# Fitting a minibinder to a strand edge and an acidic helix

How does one small protein satisfy exposed backbone, oily side chains and negative charge all at once? That is the problem posed by our target, a thioredoxin family protein from Pseudomonas, where the edge of a strand runs beside a leucine-bearing loop and an acidic helix. Every structure here is a model, so read every effect on binding as a prediction.

The target sequence: MGIASMTYSDLEDYEAQLKKYAAAIVLFTHPDCPGCVGLDERFETIAKQYAGPVTALIVNTDRNPRVPSVSGTPATLVYQFGKVQEQLVGRPLDADAFFSDLFEDYSSREITAPV

The starting binder, 68 residues long: LSARYRRRLRRVARRLLRAFRANRDARRYSNRSTVVLDDGDSTSYFRIDGGRLYFVDPDGNVELLAAQ

Computed backbone of the complex, before any changes:
């Protein structure tokens, strides 16, 4: 799957959209965020290398309502069937390595609904 | 702690240790954290601050994992 920009009308819509993905990695960015410079390009580049159940999404916080658990940008959140698994606060130390490991961790695993 | 949660913690730790050891400028970063959630019952996190990588368990115990 490729990269998609995510758009939602409110928190309920945001949560409803995420529930349909077995795994989603969401990058929160803002055009005026210094720590965000070039990060979307790194995220997109890495995400294109992975196929399978992981959906890669970018949220531009100046075009979408606030998600309460996300207090600033950049932030990276991982969801499985709408349930948050981990959240990186701030810019990763090594963006290419971080995203590669993250996508590999969630792309290579068998993802099934809990029994 | 569930087995699933412990596996997730180990994956995150491995990822962060790799990045921390590869980044010679880690001293310049502060207040970087990765929060790892357990099904609503407990939260652990890893934090990079001042050239040190810490793990904080749900009880608030702090462990130094690496330093530069």
């Amino acid at each position: 799957m490729g990269i998609a920009s995510m758009t939602y009308s409110d928190l309920e819509d945001y949560e409803a959209q995420l529930k349909k993905y077995a795994a989603a990695i969401v990058l929160f960015t803002h055009p005026d965020c210094p720590g965000c410079v070039g990060l979307d390009e790194r995220f997109e580049t890495i995400a294109k290398q992975y196929a399978g159940p992981v959906t890669a999404l970018i949220v531009n916080t100046d075009r979408n309502p606030r998600v309460p658990s996300v207090s600033g940008t950049p932030a990276t959140l991982v969801y499985q069937f709408g349930k948050v698994q981990e959240q990186l606060v701030g810019r990763p130390l090594d963006a290419d390595a971080f995203f590669s490991d993250l996508f590999e961790d969630y792309s290579s695993r068998e993802i099934t609904a809990p029994v | 702690l569930s087995a699933r949660y412990r596996r997730r913690l180990r994956r995150v730790a491995r990822r962060l240790l790799r990045a921390f050891r590869a980044n010679r400028d880690a001293r310049r970063y502060s207040n970087r954290s990765t929060v790892v959630l357990d099904d609503g019952d407990s939260t652990s996190y890893f934090r990079i601050d001042g050239g040190r990588l810490y793990f904080v368990d749900p009880d608030g115990n702090v462990e130094l994992l690496a330093a530069q």

Residues numbered above 68 always belong to the target, and substitutions are always in the binder. At the start, binder S33, V35 and L37 form backbone hydrogen bonds with target V89, Q87 and Q85. From the binder's helix, R11, R15 and R18 reach the target acids E86, D101 and D105, while N23, Y29 and I48 gather around target L93. We compare each design with the best so far, which we call the reference.

## 1. R15->H and V36->H

With R15->H and V36->H, predicted affinity falls sharply. R15 forms salt bridges with target E86 and D105, while V36 only grazes Q85. Histidine is shorter than arginine and mostly neutral, so lost charge pairing is plausible, but the model cannot place this design reliably. We keep the starting binder.

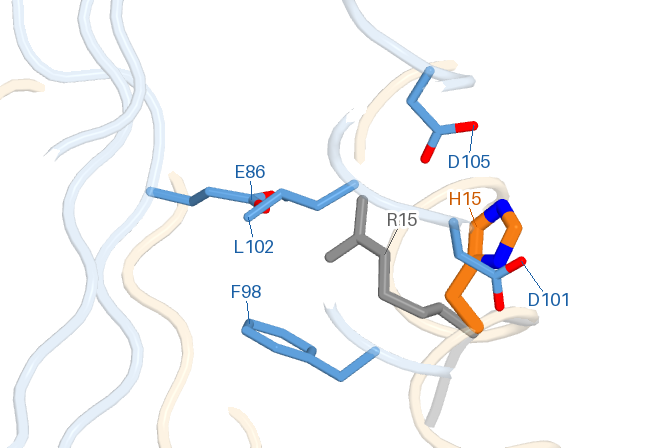
R15->H overlaid on the earlier pose near target E86, D101 and D105, with the old side chain gray, the new one orange and target residues blue. Dashes in these pictures mark polar contacts in a single prediction; a bond that most other predictions lack is treated as absent in the text.

## 2. S33->Y and L37->V

S33->Y with L37->V leaves predicted affinity about level. The tyrosine hydrogen-bonds to target E86 and lies against L88 and F98. The binder shifts, and R32 takes over the backbone bond from S33 to V89. Meanwhile, V37 loses the leucine's contacts with V84 and Q85, so gain and loss may cancel. Neither substitution is kept.

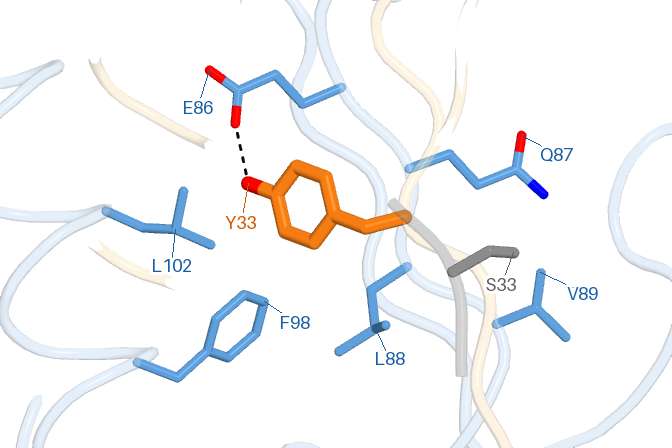
S33->Y beside target E86, L88 and F98.

## 3. V36->I and D38->P

Together, V36->I and D38->P are predicted to boost binding. Where valine only brushes target Q85, isoleucine rests against V84, Q85 and E86 and pairs with the Q85 backbone. The pose shifts, bringing binder F20 onto L93 and Y29 onto R91 and P92. Position 38 has no lasting contact before or after, though proline may stiffen its loop, so we cannot divide the credit. This design becomes the reference.

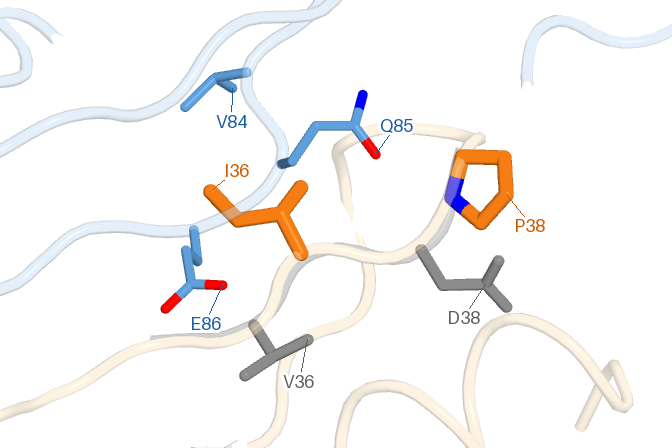
V36->I and D38->P with target V84, Q85 and E86.

## 4. S33->Y and S42->G

Predicted affinity hardly moves with S33->Y and S42->G. Tyrosine again reaches target E86, L88 and F98, and position 42 stays off the interface. Binder R8 trades Q85 for E86, while R15 loses its salt bridge to E86 and R18 its bridge to D101. Those losses, or a floppier glycine loop, may offset the new packing. The reference stands.

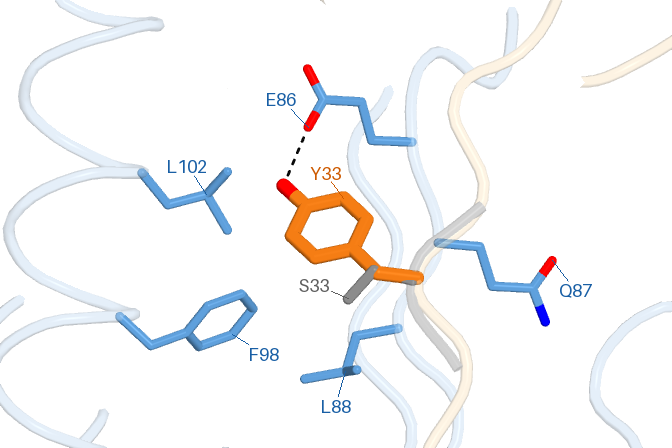
S33->Y among target E86, Q87, L88 and F98.

## 5. N31->E and R32->W

N31->E and R32->W are expected to reduce affinity. In the reference, N31 sits against target L88 and G90 and hydrogen-bonds to the R91 backbone, while R32 pairs with V89. Glutamate keeps none of this, and tryptophan makes only glancing contact. The strand settles into a different pairing, and F20 and Y29 lose contacts with the target loop, which may explain the decline. We drop both substitutions.

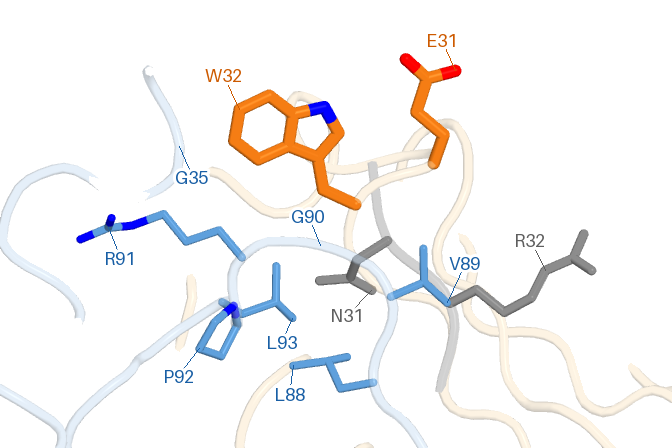
N31->E and R32->W along target L88 through L93.

## 6. N31->Y and S33->V

When we combine N31->Y and S33->V, predicted affinity falls. Y31 spreads over target L88 and G90 through L93, and V33 meets L88. However, the asparagine's hydrogen bond disappears, and binder Y29 leaves R91 and P92. Perhaps the new ring merely displaces a useful neighbor. The reference is unchanged.

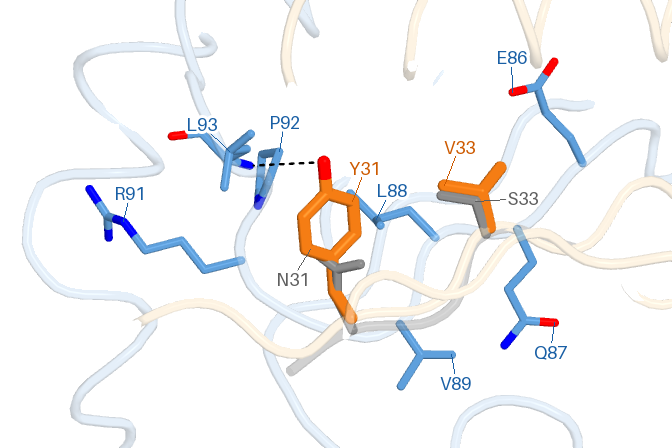
N31->Y and S33->V near target L88, R91, P92 and L93.

## 7. N31->E and R32->P

N31->E paired with R32->P gives roughly unchanged predicted affinity. E31 again disengages, and proline, which lacks a backbone NH, loses the bond to target V89. In the shifted pose, binder T34 pairs with V89 and I36 with Q87, possibly compensating. Yet design 5 makes the same new pairs, so these do not explain why proline fares better than tryptophan. We retain the reference.

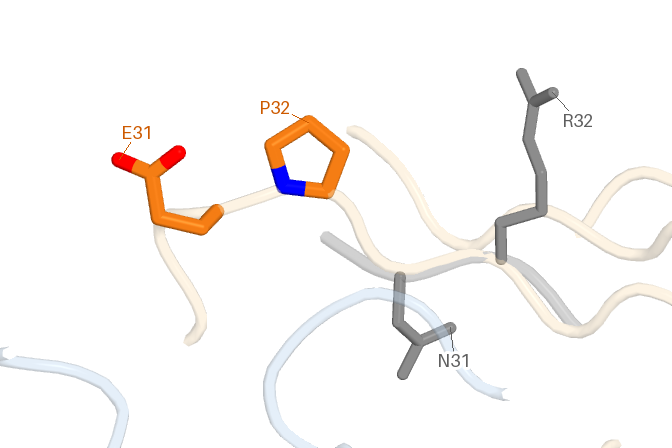
N31->E and R32->P, with the old binder overlaid on the new pose.

## 8. A19->R and I36->D

A19->R and I36->D are predicted to diminish binding greatly. No dependable pose emerges, so we reason from the reference. Arginine may crowd the spot where A19, on the helix, approaches target L93 and D94. Aspartate would replace the isoleucine's packing with a negative charge near E86. Either could be responsible, and neither is kept.

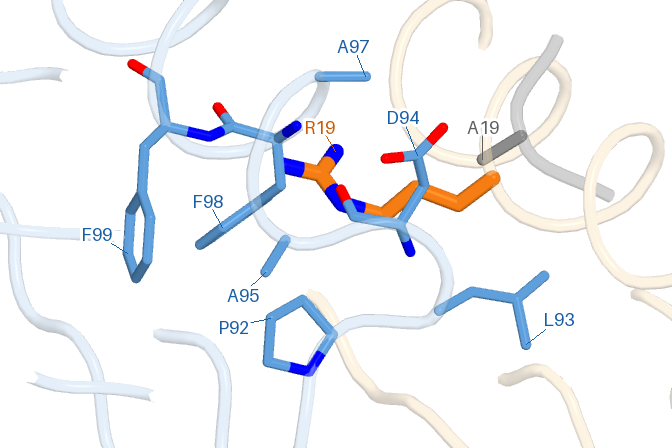
A19->R overlaid on the earlier pose near target L93, D94 and F98.

## 9. V12->N and S33->Q

Predicted affinity falls steeply with V12->N and S33->Q. Both original residues only skim the target, V12 at E86 and S33 at Q87 and L88, and the new binding arrangement is uncertain. The contacts offer little explanation, although polar asparagine might disturb how the binder's helix packs. We discard the pair.

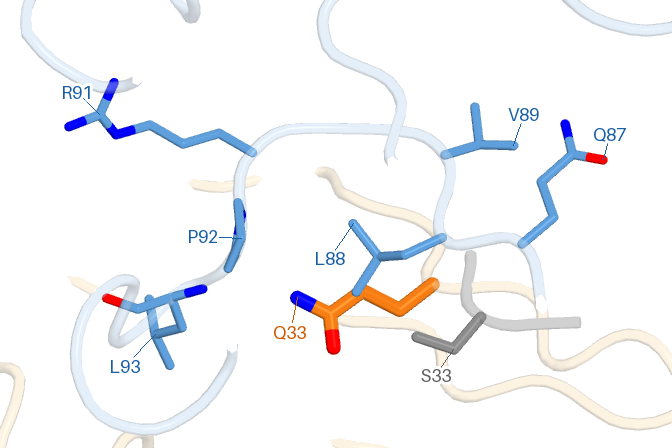
S33->Q with target Q87, L88 and V89.

## 10. R15->N and S33->F

R15->N with S33->F is expected to reduce affinity. Phenylalanine finds target L88 and F98, but N15 retains only contact with D101, giving up salt bridges to E86 and D105 and packing against F98 and L102. Binder N31 and R32 also lose their hydrogen bonds to the target backbone. The ring apparently cannot repay those losses, and the reference holds.

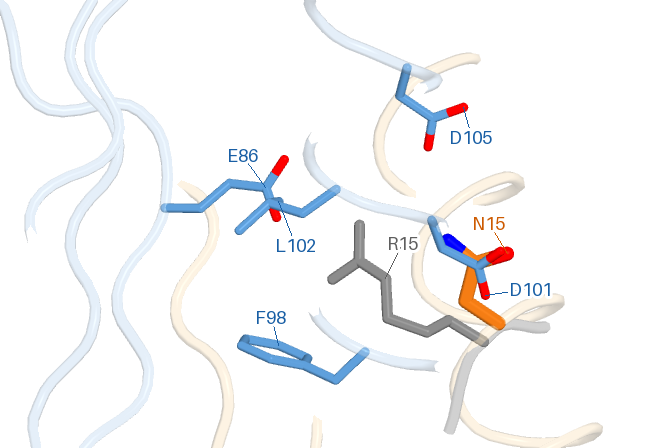
R15->N facing target E86, F98, D101 and D105.

## 11. R4->N and R15->E

For R4->N and R15->E, predicted affinity falls a long way. R4 has only a faint contact with target T112, so suspicion rests on position 15, where glutamate would face the acids E86, D101 and D105. Repulsion is an inference, since the design has no trustworthy pose. Both substitutions are left behind.

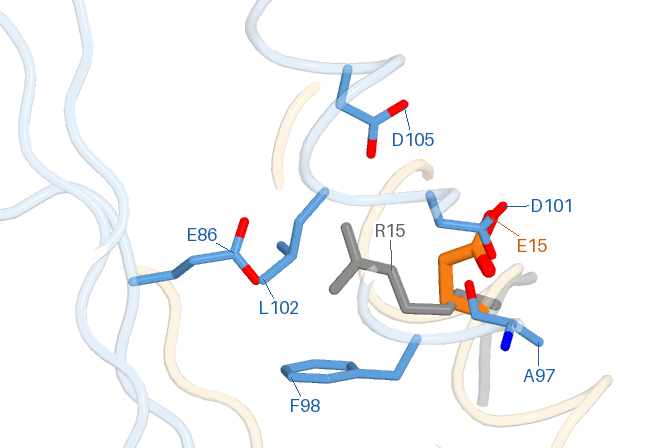
R15->E overlaid on the earlier pose among target E86, D101 and D105.

## 12. R4->K and A19->K

R4->K and A19->K are predicted to diminish binding severely. Again, the model finds no convincing placement. The first substitution preserves charge at the fringe of the site, while the second puts a long, charged side chain beside target L93 and seems the likelier cause. We stay with the reference.

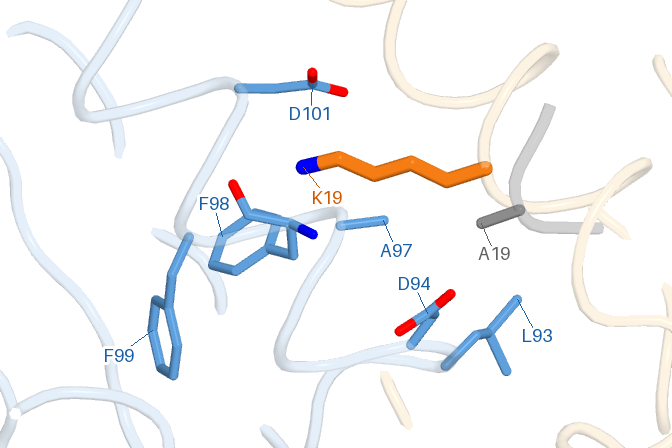
A19->K near target L93, D94, A97 and F98.

## 13. R15->F and N31->I

With R15->F and N31->I, we see a large fall in predicted affinity. Phenylalanine cannot form the arginine's salt bridges, and the isoleucine side chain cannot hydrogen-bond to target R91. Removing both polar groups may be too costly, though we have no reliable pose to check. Neither substitution goes forward.

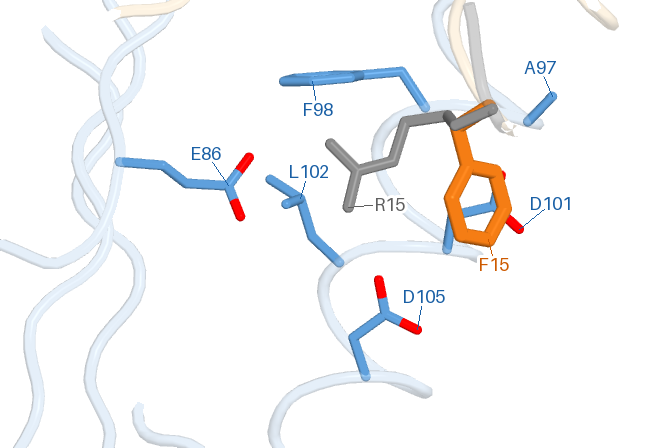
R15->F overlaid on the earlier pose beside target E86, F98, D101 and D105.

## 14. S33->Y and T43->S

S33->Y and T43->S are expected to enhance affinity greatly. Where serine scarcely reaches the target, tyrosine lies against E86, Q87, L88 and F98 and hydrogen-bonds to E86, a good match for an oily ring with a polar tip. The arginines also rearrange: R8 gains salt bridges to E86 and D101, as R15 releases E86 and D105.

Position 43 makes no stable contact either way. Still, S33->Y brings no net gain in designs 2 and 4, so its partner substitution seems to matter, and we cannot credit tyrosine alone. The pair enters the new reference.

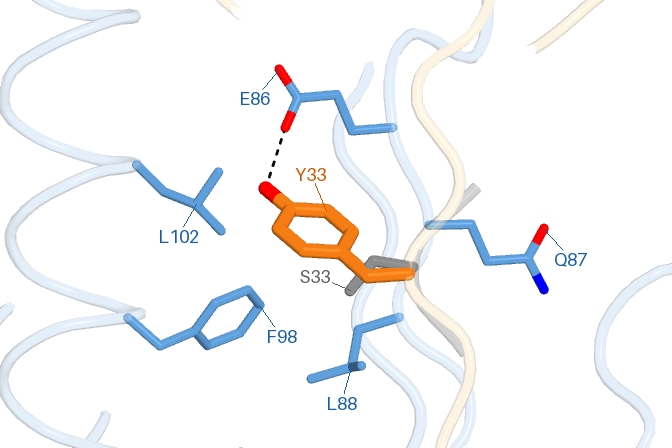
S33->Y with target E86, Q87, L88 and F98.

## 15. I36->S and I48->F

Predicted affinity falls heavily after I36->S and I48->F. Serine loses the isoleucine's packing against target V84 and Q85, and its backbone bond moves from Q85 to Q87. F48 touches L93 just as I48 does, while the helix arginines change partners. As in design 8, a polar residue at 36 may loosen the strand, though neither design isolates it. Design 14 remains the reference.

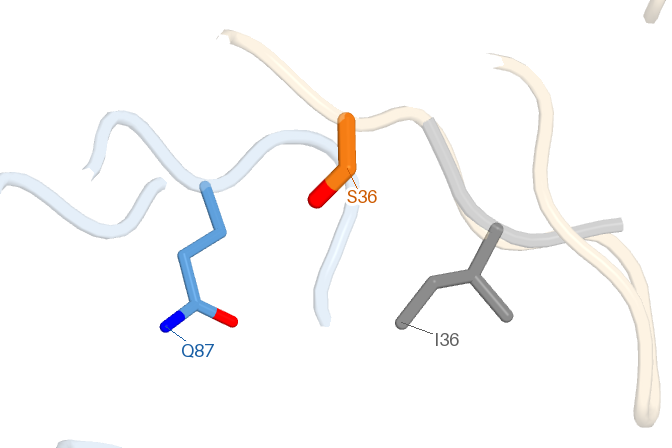
I36->S near target Q87, with the old binder overlaid on the new pose.

## 16. Y33->V and V35->N

Y33->V and V35->N are expected to reduce affinity substantially. Of the tyrosine's partners, V33 keeps only target L88, and N35 barely reaches E86, against which V35 rests. Binder A26 gains contact with L93, but that seems a poor return for thinner packing along the strand. We keep neither substitution.

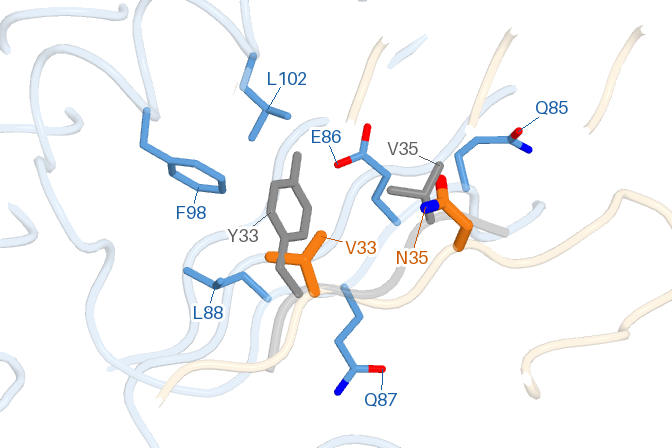
Y33->V and V35->N beside target Q85, E86, L88 and F98.

## 17. N23->H and S30->G

The loop substitutions N23->H and S30->G are predicted to diminish binding. Histidine lies against target L93 as asparagine does, and glycine loses only faint contact with V89 and G90. These contacts do not account for the result; added loop flexibility is one possibility. The reference stays.

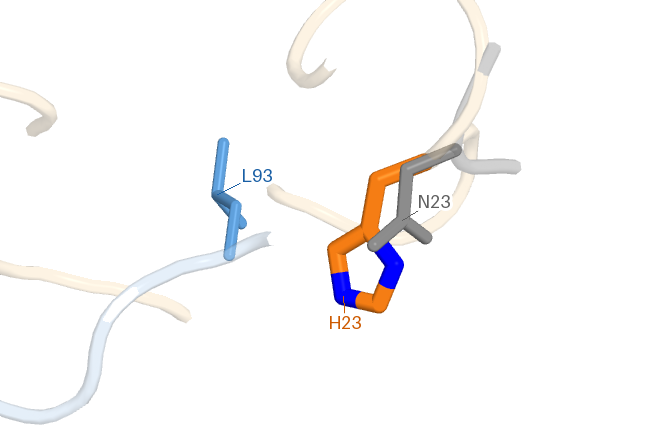
N23->H next to target L93.

## 18. R15->M and A19->I

Given R15->M and A19->I, predicted affinity falls. I19 extends the alanine's contact with target L93 to A97 and F98. Methionine still touches F98 and D101 but cannot form a salt bridge. R8 and R11 also lose their bridges to D101, although R18 gains one. Weaker charge pairing may outweigh the added packing, and the pair is set aside.

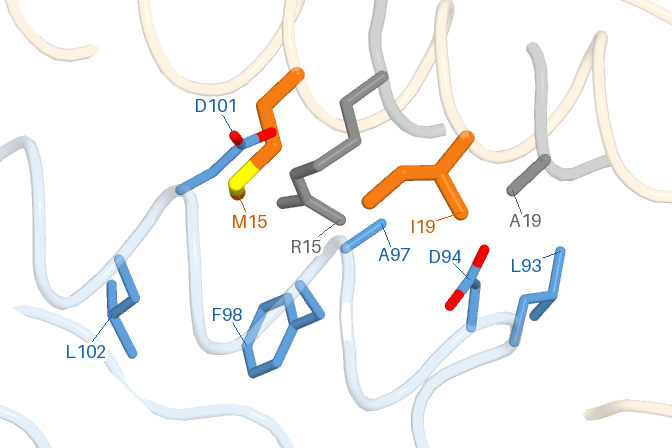
R15->M and A19->I facing target L93, A97, F98 and D101.

## What this target asks of a binder

Design 14 is the best overall. It carries S33->Y, V36->I, D38->P and T43->S, and its predicted affinity is far above that of the start, with a confidently modeled interface.

Its sequence: LSARYRRRLRRVARRLLRAFRANRDARRYSNRYTVILPDGDSSSYFRIDGGRLYFVDPDGNVELLAAQ

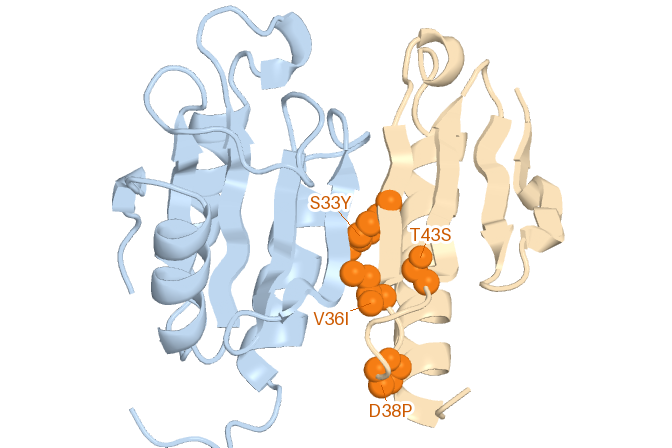
The whole final complex, with the target pale blue, the binder pale orange and side chains that differ from the start as orange spheres.

Because substitutions come in pairs, lessons about single positions remain inferences. First, the predictions favor a strand that pairs with the target's edge, with binder R32, T34 and I36 bonding to the backbones of V89, Q87 and Q85. Along it, they favor hydrophobic isoleucine at 36 against V84, tyrosine at 33 spanning E86, L88 and F98, and a compact hydrogen-bonding residue at 31, although design 7 manages without that one.

Second, they favor positive charge facing the target's acids, supplied by R8, R11 and R15. Arginine at 15 offers both charge and a long chain to lay against F98, and every design that replaces it has lower predicted affinity.

Third, they favor a mostly nonpolar cradle for target L93, built from A19, F20, N23, Y29 and I48. Away from the interface, P38 and S43 accompany the gains, with their own contributions unresolved.

The predictions argue against neutral or acidic residues at 15, long positive side chains at 19, and small polar or acidic ones at 36. They also discourage adding bulk at the expense of existing salt bridges and hydrogen bonds.